The target is the (S)-ureidoglycine aminohydrolase cupin domain-containing protein from Actinomycetes, possibly one domain of it: MNTTSIVAVRLDDVELRDDPIDPAWIREGAPVARSGQWATSADRTTTTHVWDCTAGRFDWHFGVDEIVHIVEGSVIVSSADSEPRTLRAGDAALFRAGTTALWEVPEYVRKHAVLRRHLSPAARFTQKVEDRLRRILGR
The binder is a 64-residue minibinder, and this is the starting sequence: SKKAIQEKYAALIEAAEDDYIEEGFAILGQGPVTEESERQAEELEEAYLRERKRLLMEWARAMQ

This is the structural model for those sequences.
């Protein structure tokens, strides 16, 4: 695969496509979310994205560690063990895999995000097969 | 009925997972994992997750 040693973008140039929030996660409003992935690590365990979202309240269930940098607008975040706080442009947060955070977007937010998985795509496939076998065998 | 809708979408989601598993074996069962097979596995996984999300959204709408 032809991959240069430096991958660089202007975040404002990343093309965003519709990426609807799971309706079961939405508590209030009709938030419209979009995302664009712009880089992937060589082992494909780490991906980088730009995401934006309009006004709404929703529970985000984090399947992987997600490091967030707010680039525009604001969002109020809270969780079972964290008091509400507002993240604005220049703020960053880590959302740990396996946790849930309430996100409240007053008007609009745009973020850069780094998602980190501990397994490569092929290893995740193997894990999926093992999980299916456990369900079949009742384990 | 709501029971029929649940049974329909549960079956559709399971079928999507079956397709992912079958196609994944076709990609990864050919030999050692390579950069190309990792790329193909990622592409397949993304397609599966997109289809699963589409089905979940349809299920939610049907239950309204």
């Amino acid at each position: 695969m032809n991959t240069t040693s430096i991958v660089a973008v202007r975040l404002d140039d990343v093309e965003l496509r519709d990426d609807p929030i799971d309706p079961a996660w939405i508590r209030e409003g009709a938030p419209v979310a979009r995302s664009g992935q712009w880089a992937t690590s060589a082992d494909r365990t780490t991906t980088t994205h730009v995401w934006d979202c309009t006004a709404g309240r929703f529970d985000w269930h984090f399947g992987v560690d997600e490091i967030v940098h707010i680039v525009e607008g604001s969002v109020i975040v809270s969780s079972a063990d964290s008091e509400p706080r507002t993240l604005r442009a220049g703020d960053a947060a880590l959302f740990r895999a396996g946790t849930t955070a309430l996100w409240e977007v007053p008007e609009y937010v745009r973020k850069h995000a780094v998602l980190r998985r501990h397994l490569s795509p092929a290893a995740r496939f193997t894990q999926k097969v093992e999980d299916r076998l456990r369900r079949i065998l009742g384990r | 009925s709501k029971k029929a809708i649940q049974e329909k979408y549960a079956a559709l989601i399971e079928a999507a997972e079956d397709d992912y598993i079958e196609e994944g074996f076709a990609i990864l069962g050919q030999g050692p994992v390579t950069e190309e097979s990792e790329r193909q596995a990622e592409e397949l996984e993304e397609a599966y997750l997109r289809e699963r999300k589409r089905l979940l959204m349809e299920w939610a709408r049907a239950m309204q």

Every structure here is modelled, and whenever I say a change helps or hurts binding, that is a computed prediction, not a measurement.

The binder lays two helices, joined by a loop, against two neighbouring stretches of the target. One is the segment around Asp18, Pro20 and Pro23. The other runs from Ser120 along a helix to Arg135. That helix is strongly basic, with Arg124, Lys128, Arg132 and Arg135, but it also offers greasy surface at Ala122, Phe125 and Val129.

In the starting design, helix 1 of the binder sets Glu17 and Asp18 against the basic residues, while Tyr20, Ile21, Phe25 and Leu28 pack around target Phe125. On helix 2, Glu38 hydrogen-bonds at Ser120 and Ala122, Glu45 pairs with Arg124, and Lys53 and Met57 reach the Pro20 side.

### Candidate 1: Y20W

If this binder is edited by Y20W, it is predicted to bind the target less strongly. The working design stays as it is.

Tyr20 sits on helix 1 and packs against target Phe125 and Lys128. Trp20 packs against the same two residues, and binder Glu14 even picks up a salt bridge with target Arg135. The listed contacts therefore don't explain the loss. What the candidate does show is that a larger aromatic ring can keep its neighbours here without any predicted benefit.

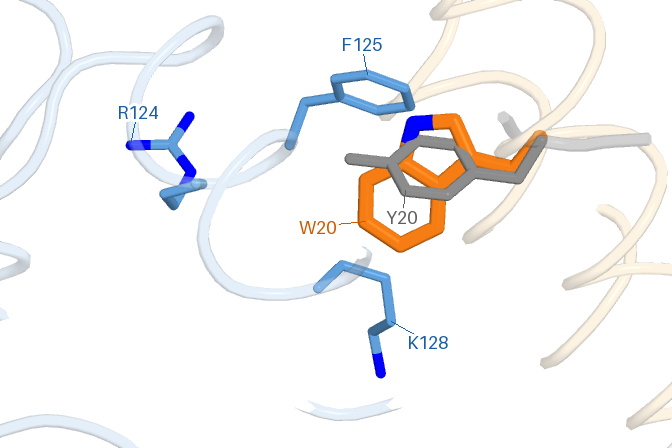
Close-up of Y20W beside target Arg124, Phe125 and Lys128, with the old side chain in gray, the new one in orange and the target's residues in blue. These views use one predicted model apiece and draw its polar contacts as dashes; the discussion ignores those that don't recur across predictions.

### Candidate 2: E14Q/E45Q

If E14Q/E45Q goes ahead, the working design is predicted to remain the better binder of the target. Neither change is kept.

Glu14, on helix 1, makes only slight contact with target Arg132. Glu45, on helix 2, forms a salt bridge with target Arg124. Glutamine is close to glutamate in size but carries no charge, so a likely reason for the drop is lost attraction to a basic surface. The model doesn't place this variant with confidence, and the two changes can't be separated.

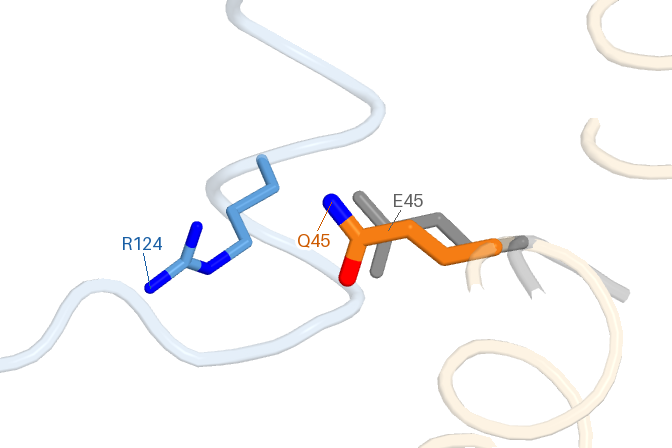
Close-up of E45Q, with target Arg124 drawn.

### Candidate 3: E38M

Predicted affinity class for E38M: compromised. The working design is unchanged.

Glu38 stands near the start of helix 2, where it hydrogen-bonds to target Ser120 and to the backbone of Ala122, and also packs on Ala122. Met38 touches more of the surface, reaching Ser120, Pro121 and Ala122, but both hydrogen bonds are gone. Nearby, binder Ala41 loses its packing on Pro121. The likely reason is that methionine's extra greasy contact doesn't make up for the lost polar ones.

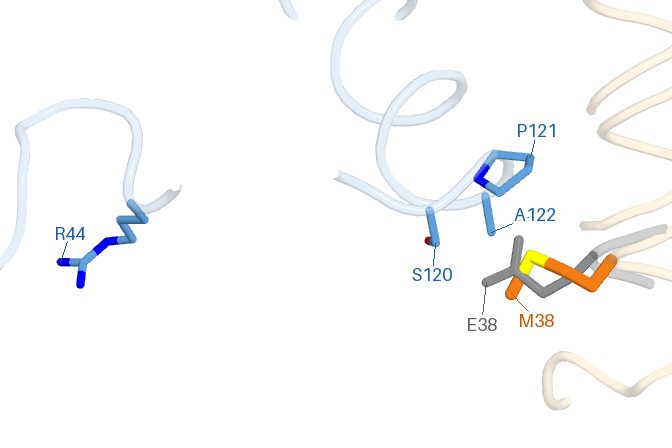
Close-up of E38M, with target Arg44, Ser120, Pro121 and Ala122 drawn.

### Candidate 4: E17H/A60R

If this binder is edited by E17H/A60R, it is predicted to bind the target more strongly. Both changes go into the working design.

Glu17, on helix 1, packs on target Lys128 and Arg132 and forms salt bridges with Lys128, Arg132 and Arg135. His17 gives nearly all of that up. At the far end of helix 2, Ala60 has no lasting contact, whereas Arg60 pairs with target Asp18 and packs on Pro20 and Val32. Binder Gln6 and Ala10 also gain contacts at Pro23, while Ile21 loses Arg132. The new contact between opposite charges at Asp18 plausibly helps, but the pair was tested together, so neither change earns the credit alone.

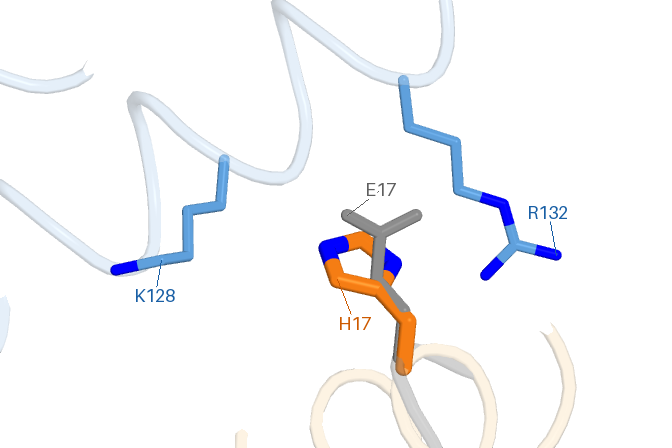
Close-up of E17H, the old binder laid onto the new pose, with target Lys128 and Arg132 drawn.

### Candidate 5: E45Y/W59Y

If E45Y/W59Y goes ahead, the working design is predicted not to be outperformed; the candidate is the weaker binder. Both changes are dropped.

Glu45 now pairs with target Arg124 and Lys128. Tyr45 still packs on Arg124 but has no charge to offer. Trp59, near the end of helix 2, packs on target Pro20, Pro23 and Ile26, and Tyr59 keeps only the two prolines. Binder Gln6 also loses its hydrogen bond to the backbone of Pro23. Losing the negative charge at 45 is a plausible cause, though the smaller ring at 59 may contribute just as much.

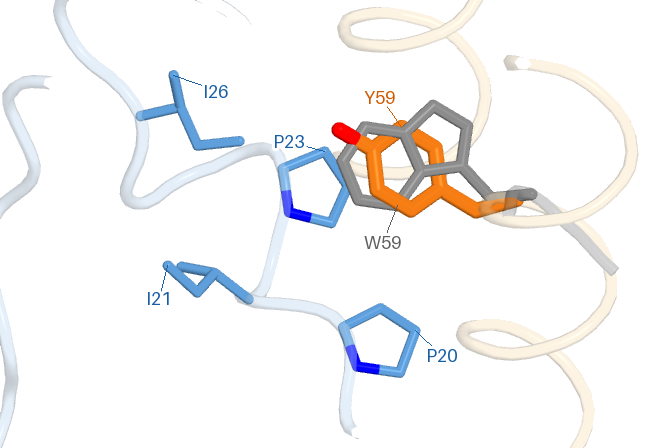
Close-up of W59Y, with target Pro20, Ile21, Pro23 and Ile26 drawn.

### Candidate 6: A10F/E42D

Predicted affinity class for A10F/E42D: strongly compromised. The working design carries on without them.

Ala10 lies on helix 1 against target Pro23 and Ala24, and Glu42 on helix 2 packs on target Pro121. Phenylalanine is far bulkier than alanine, so crowding at position 10 is a reasonable guess. Aspartate keeps the charge at 42 but is shorter. The model finds no placement it trusts for this variant, so the guess can't be checked against new contacts, nor the blame divided.

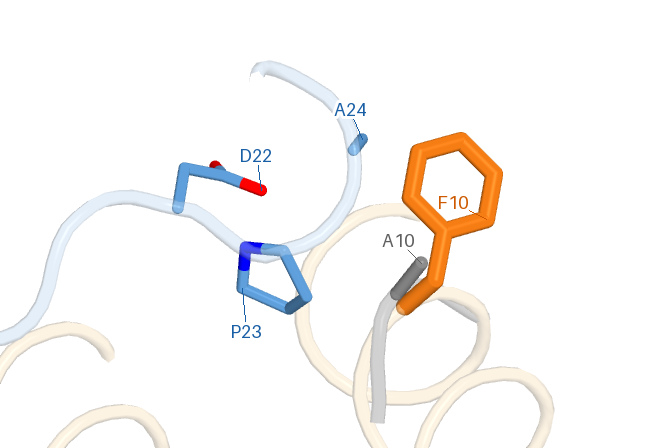
Close-up of A10F, the variant laid onto the earlier design's pose, with target Asp22, Pro23 and Ala24 drawn.

### Candidate 7: V33P

If this binder is edited by V33P, it is predicted to bind the target much more strongly. Pro33 joins the working design.

Val33 is in the loop between the helices and packs on target Ala122. Pro33 packs on the same residue, so the direct contact hardly changes. Elsewhere, binder Glu42 gains a salt bridge with target Arg124. As proline is a stiffer residue than valine, a steadier loop may be part of the gain, but the contacts alone can't prove it. This is a single change, so the predicted improvement does belong to it.

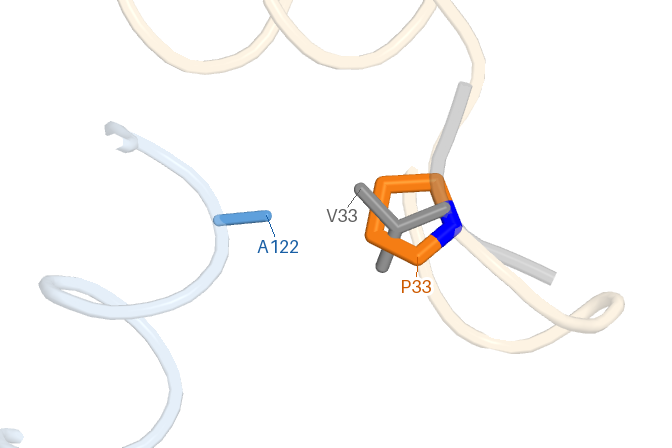
Close-up of V33P, with target Ala122 drawn.

### Candidate 8: I13R/W59Y

If I13R/W59Y goes ahead, the working design is predicted to be the better binder of the target by a wide margin. Neither change is carried forward.

Ile13, on helix 1, packs on target Pro23, and Trp59 packs on Pro20, Pro23 and Ile26. Arginine puts a positive charge where a greasy side chain was, which probably suits this contact poorly, while tyrosine is a smaller and more polar ring than tryptophan. The variant gets no dependable pose, and the two effects stay tangled.

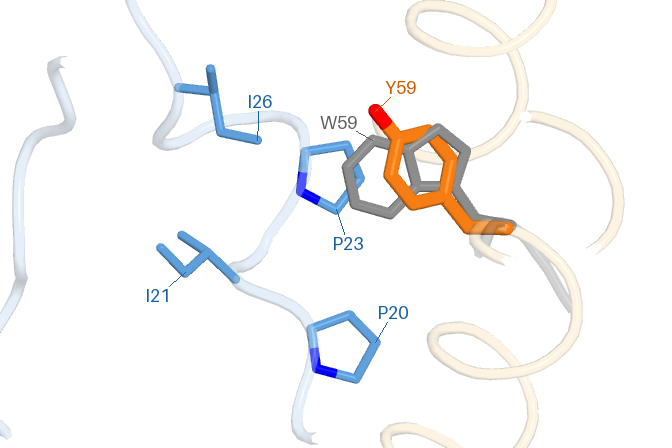
Close-up of W59Y, the variant laid onto the earlier design's pose, with target Pro20, Ile21, Pro23 and Ile26 drawn.

### Candidate 9: Q6F/L56I

Predicted affinity class for Q6F/L56I: badly compromised. The working design keeps Gln6 and Leu56.

Gln6, near the start of helix 1, packs on target Pro23 and hydrogen-bonds to its backbone. Leu56, on helix 2, packs on target Pro20. Phenylalanine can't replace a side-chain hydrogen bond, which may explain part of the fall. Isoleucine is greasy like leucine but shaped differently. With the binding pose left uncertain, the share of each change is unknown.

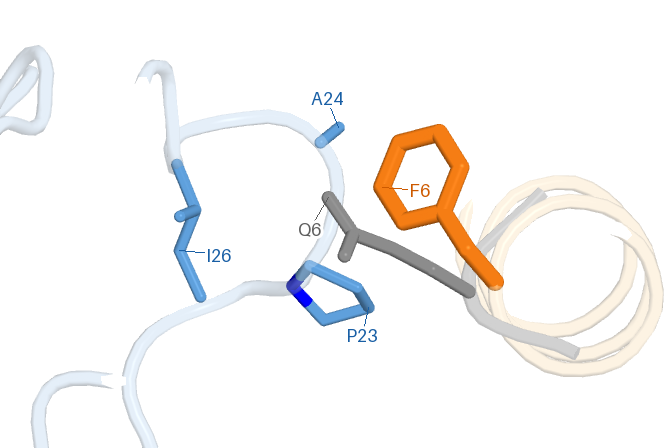
Close-up of Q6F, the variant laid onto the earlier design's pose, with target Pro23, Ala24 and Ile26 drawn.

### Candidate 10: E14Q/L56D

If this binder is edited by E14Q/L56D, it is predicted to bind the target far less strongly. The working design stands.

In the current model Glu14 forms a salt bridge with target Arg132, and Leu56 packs on Pro20. Glutamine removes the charge from the first contact, and aspartate puts a charge into the second, greasy one. Both look unfavourable on chemical grounds. The model can't settle on a pose, so it doesn't tell us which matters more.

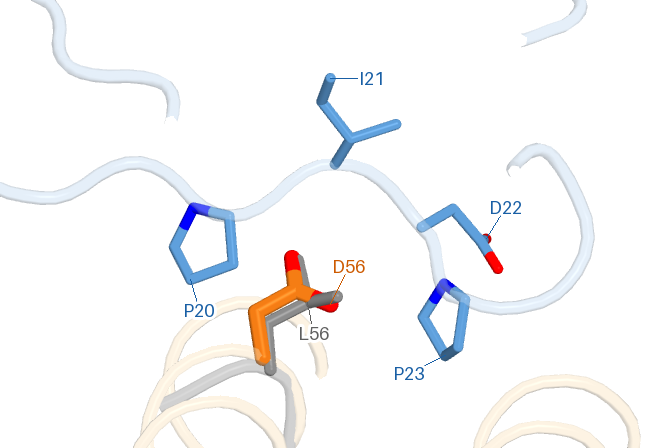
Close-up of L56D, the variant laid onto the earlier design's pose, with target Pro20, Ile21, Asp22 and Pro23 drawn.

### Candidate 11: F25M

If F25M goes ahead, the working design is predicted to stay well ahead as a binder of the target. Phe25 remains.

Phe25 sits on helix 1 against target Phe125 and Val129. Met25 still reaches Phe125 but no longer Val129. Other contacts go too: His17 on Arg132, the Glu42 salt bridge with Arg124, and a hydrogen bond from Lys53 to the backbone of Asp18. The likely reason is that flexible methionine fills this greasy spot less well than an aromatic ring.

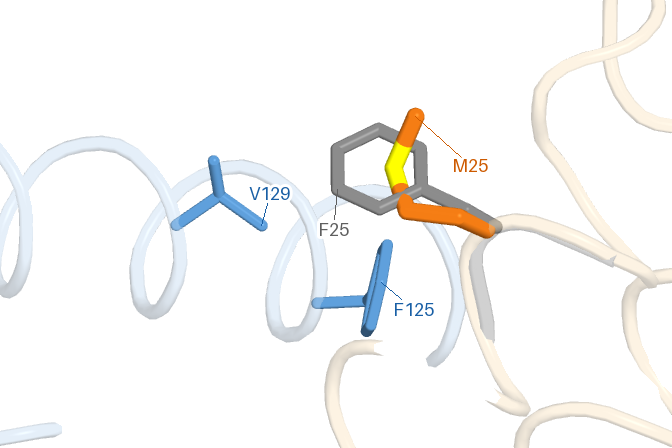
Close-up of F25M, with target Phe125 and Val129 drawn.

### Candidate 12: I13V/H17E/W59F

Predicted affinity class for I13V/H17E/W59F: improved. All three changes enter the working design.

Val13 loses Ile13's packing on target Pro23 and only grazes Asp22. Glu17 returns in place of His17, bringing back salt bridges with Lys128, Arg132 and Arg135. Phe59 keeps Pro23 and Ile26 but gives up Trp59's contact with Pro20. Binder Gln6 adds a hydrogen bond to the backbone of Ile26, while Glu42 and Glu45 lose salt bridges with Arg124 and Lys128 respectively. Renewed charge pairing at 17 is a sensible explanation, but the three changes arrive together and can't be ranked.

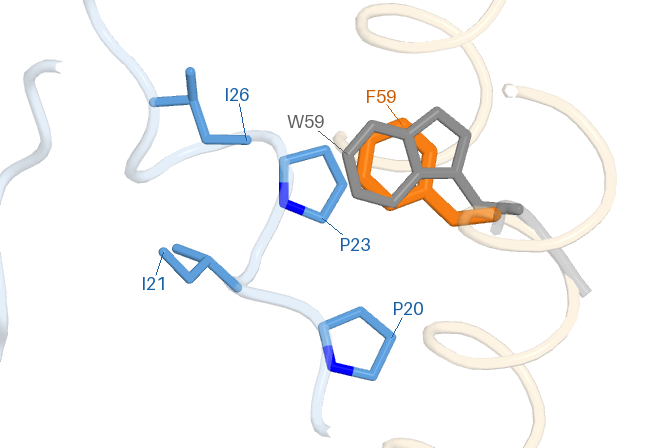
Close-up of W59F, with target Pro20, Ile21, Pro23 and Ile26 drawn.

### Candidate 13: Y9I/G24Y/F59N

If this binder is edited by Y9I/G24Y/F59N, it is predicted to bind the target much less strongly. None of the three is kept.

Tyr9, on helix 1, packs on target Pro23, and Phe59 packs on Pro23 and Ile26. Gly24 just brushes target Phe125. The variant removes two aromatic rings from the Pro23 side and puts a large one where there was no side chain at all. Losing those rings is a likely factor, but no reliable pose emerges to confirm it or to single out one change.

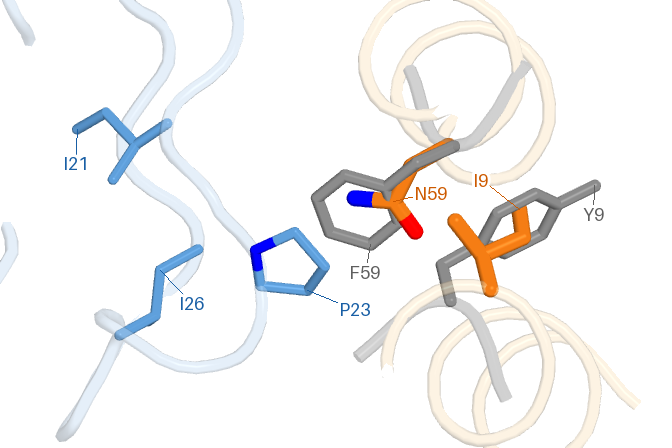
Close-up of F59N and Y9I, the variant laid onto the earlier design's pose, with target Ile21, Pro23 and Ile26 drawn.

### Candidate 14: G24M/R52H

If G24M/R52H goes ahead, the working design is predicted to be by far the better binder of the target. Gly24 and Arg52 stay.

Met24 gains packing on target Phe125, and Val13, Glu14 and Ile21 pick up contacts as well. On helix 2, however, Arg52 has a salt bridge with target Asp22 that His52 doesn't keep. Pro33 also comes away from Ala122, and Glu38 loses its hydrogen bonds at Ser120 and Ala122. The losses probably outweigh the gains, though which change sets them off is unclear.

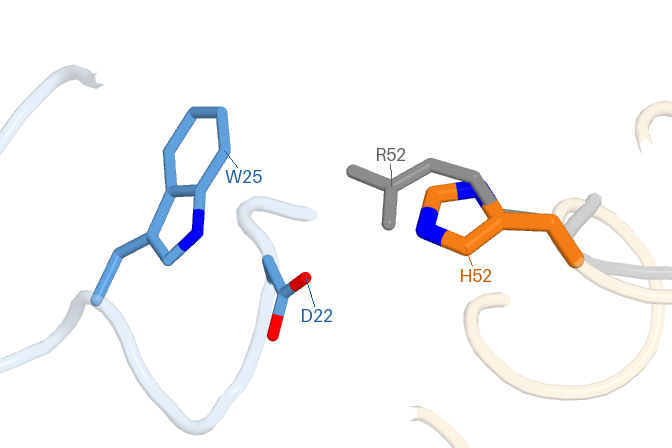
Close-up of R52H, with target Asp22 and Trp25 drawn.

### Candidate 15: E14Q/E38I

Predicted affinity class for E14Q/E38I: compromised. The working design doesn't change.

Position 14 only grazes target Arg132, both before and after. Glu38 is the clearer story: Ile38 packs on Pro121 but loses both hydrogen bonds, at Ser120 and at the backbone of Ala122, along with the packing on Ala122. Ala41 loses Pro121 again. As isoleucine can't form side-chain hydrogen bonds, this probably fails for the same reason as E38M, although E14Q may add to it.

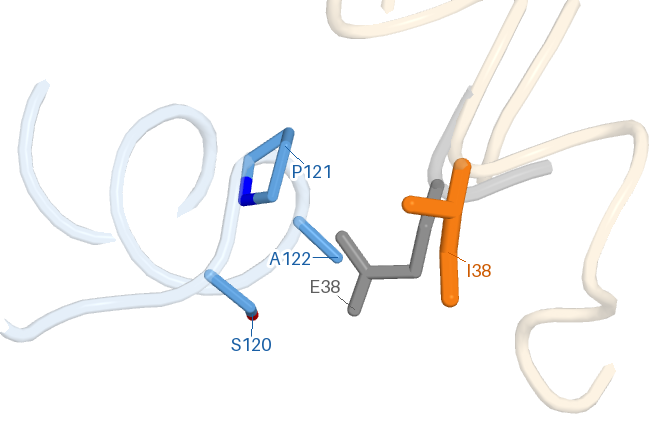
Close-up of E38I, with target Ser120, Pro121 and Ala122 drawn.

### Candidate 16: Q6Y/Y9V

If this binder is edited by Q6Y/Y9V, it is predicted to bind the target far less strongly. Both changes are rejected.

Gln6 packs on target Pro23 and Ile26 and hydrogen-bonds to both backbones, with Tyr9 packing on Pro23 beside it. In the variant, neither Tyr6 nor Val9 holds a lasting contact. The whole binder shifts, and Ala10 and Arg52 lose their places too. Tyrosine's bulk at 6 and the missing ring at 9 are both plausible causes, and the pair can't be split.

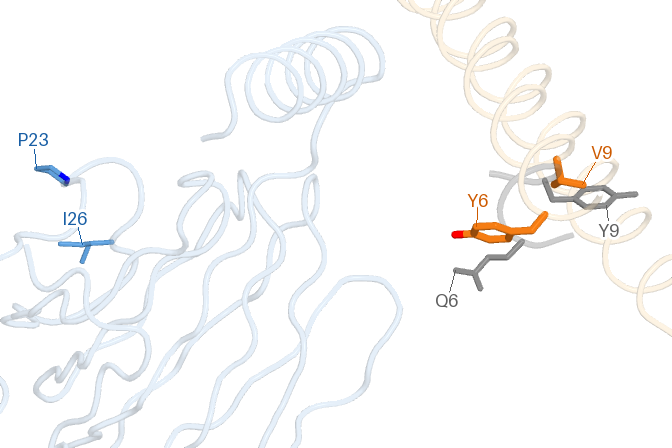
Close-up of Q6Y and Y9V, with target Pro23 and Ile26 drawn.

### Candidate 17: L56W

If L56W goes ahead, the working design is predicted to remain much the better binder of the target. Leu56 stays.

Leu56 packs on target Pro20, while Trp56 has no stable contact at all. The binder moves, Gln6 loses its contacts with Pro23 and its hydrogen bond at Ile26, and Arg52 ends up near Lys128, another positive charge. Tryptophan is probably too large for this position. As the only change, it accounts for the whole predicted loss.

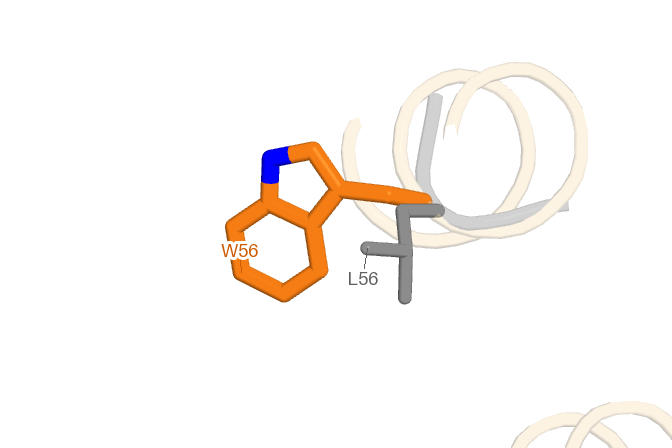
Close-up of L56W, the old binder laid onto the new pose, with no target residue close enough to be drawn.

### Where the design ends up

The best design overall is the one from I13V/H17E/W59F. Against the start it carries I13V, V33P, W59F and A60R, with Glu17 back in place, and it is predicted to bind far more strongly than the starting design: SKKAIQEKYAALVEAAEDDYIEEGFAILGQGPPTEESERQAEELEEAYLRERKRLLMEFRRAMQ

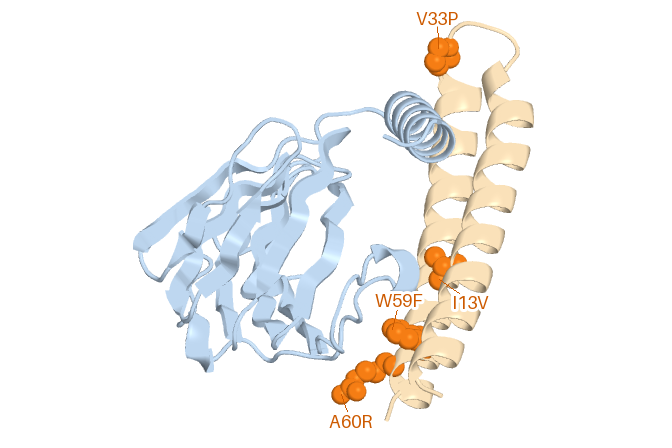
The whole final complex, target in pale blue and binder in pale orange, with the side chains that differ from the start as orange spheres.

### What this target wants from a binder

The predictions favor negative charge facing the basic helix. Glu17, Asp18 and Glu45 cover Arg124, Lys128, Arg132 and neighbours, and neither replacement at 45 helps, though each came with a second change. Position 17 is less clear-cut: histidine and glutamate each appear in an improved combination. Glu14 is best left alone, with the caution that E14Q was never tried by itself.

Around Phe125 and Val129 they favor an aromatic at 25, and Tyr20 over tryptophan. At Ser120 and Ala122 they favor Glu38, whose hydrogen bonds greasy residues don't replace. Proline at 33 is the clearest single gain.

On the Pro20 to Ile26 side, they favor leucine at 56, an aromatic at 59 (phenylalanine is in the best design) and Gln6 with Tyr9 beside it. Arg52 and Arg60 suit the acidic Asp22 and Asp18, though both were tested only in company. What to avoid is extra bulk at 56, and probably at 10, and charge placed against the prolines. More contact isn't enough by itself: several candidates gain some and are still predicted to bind worse.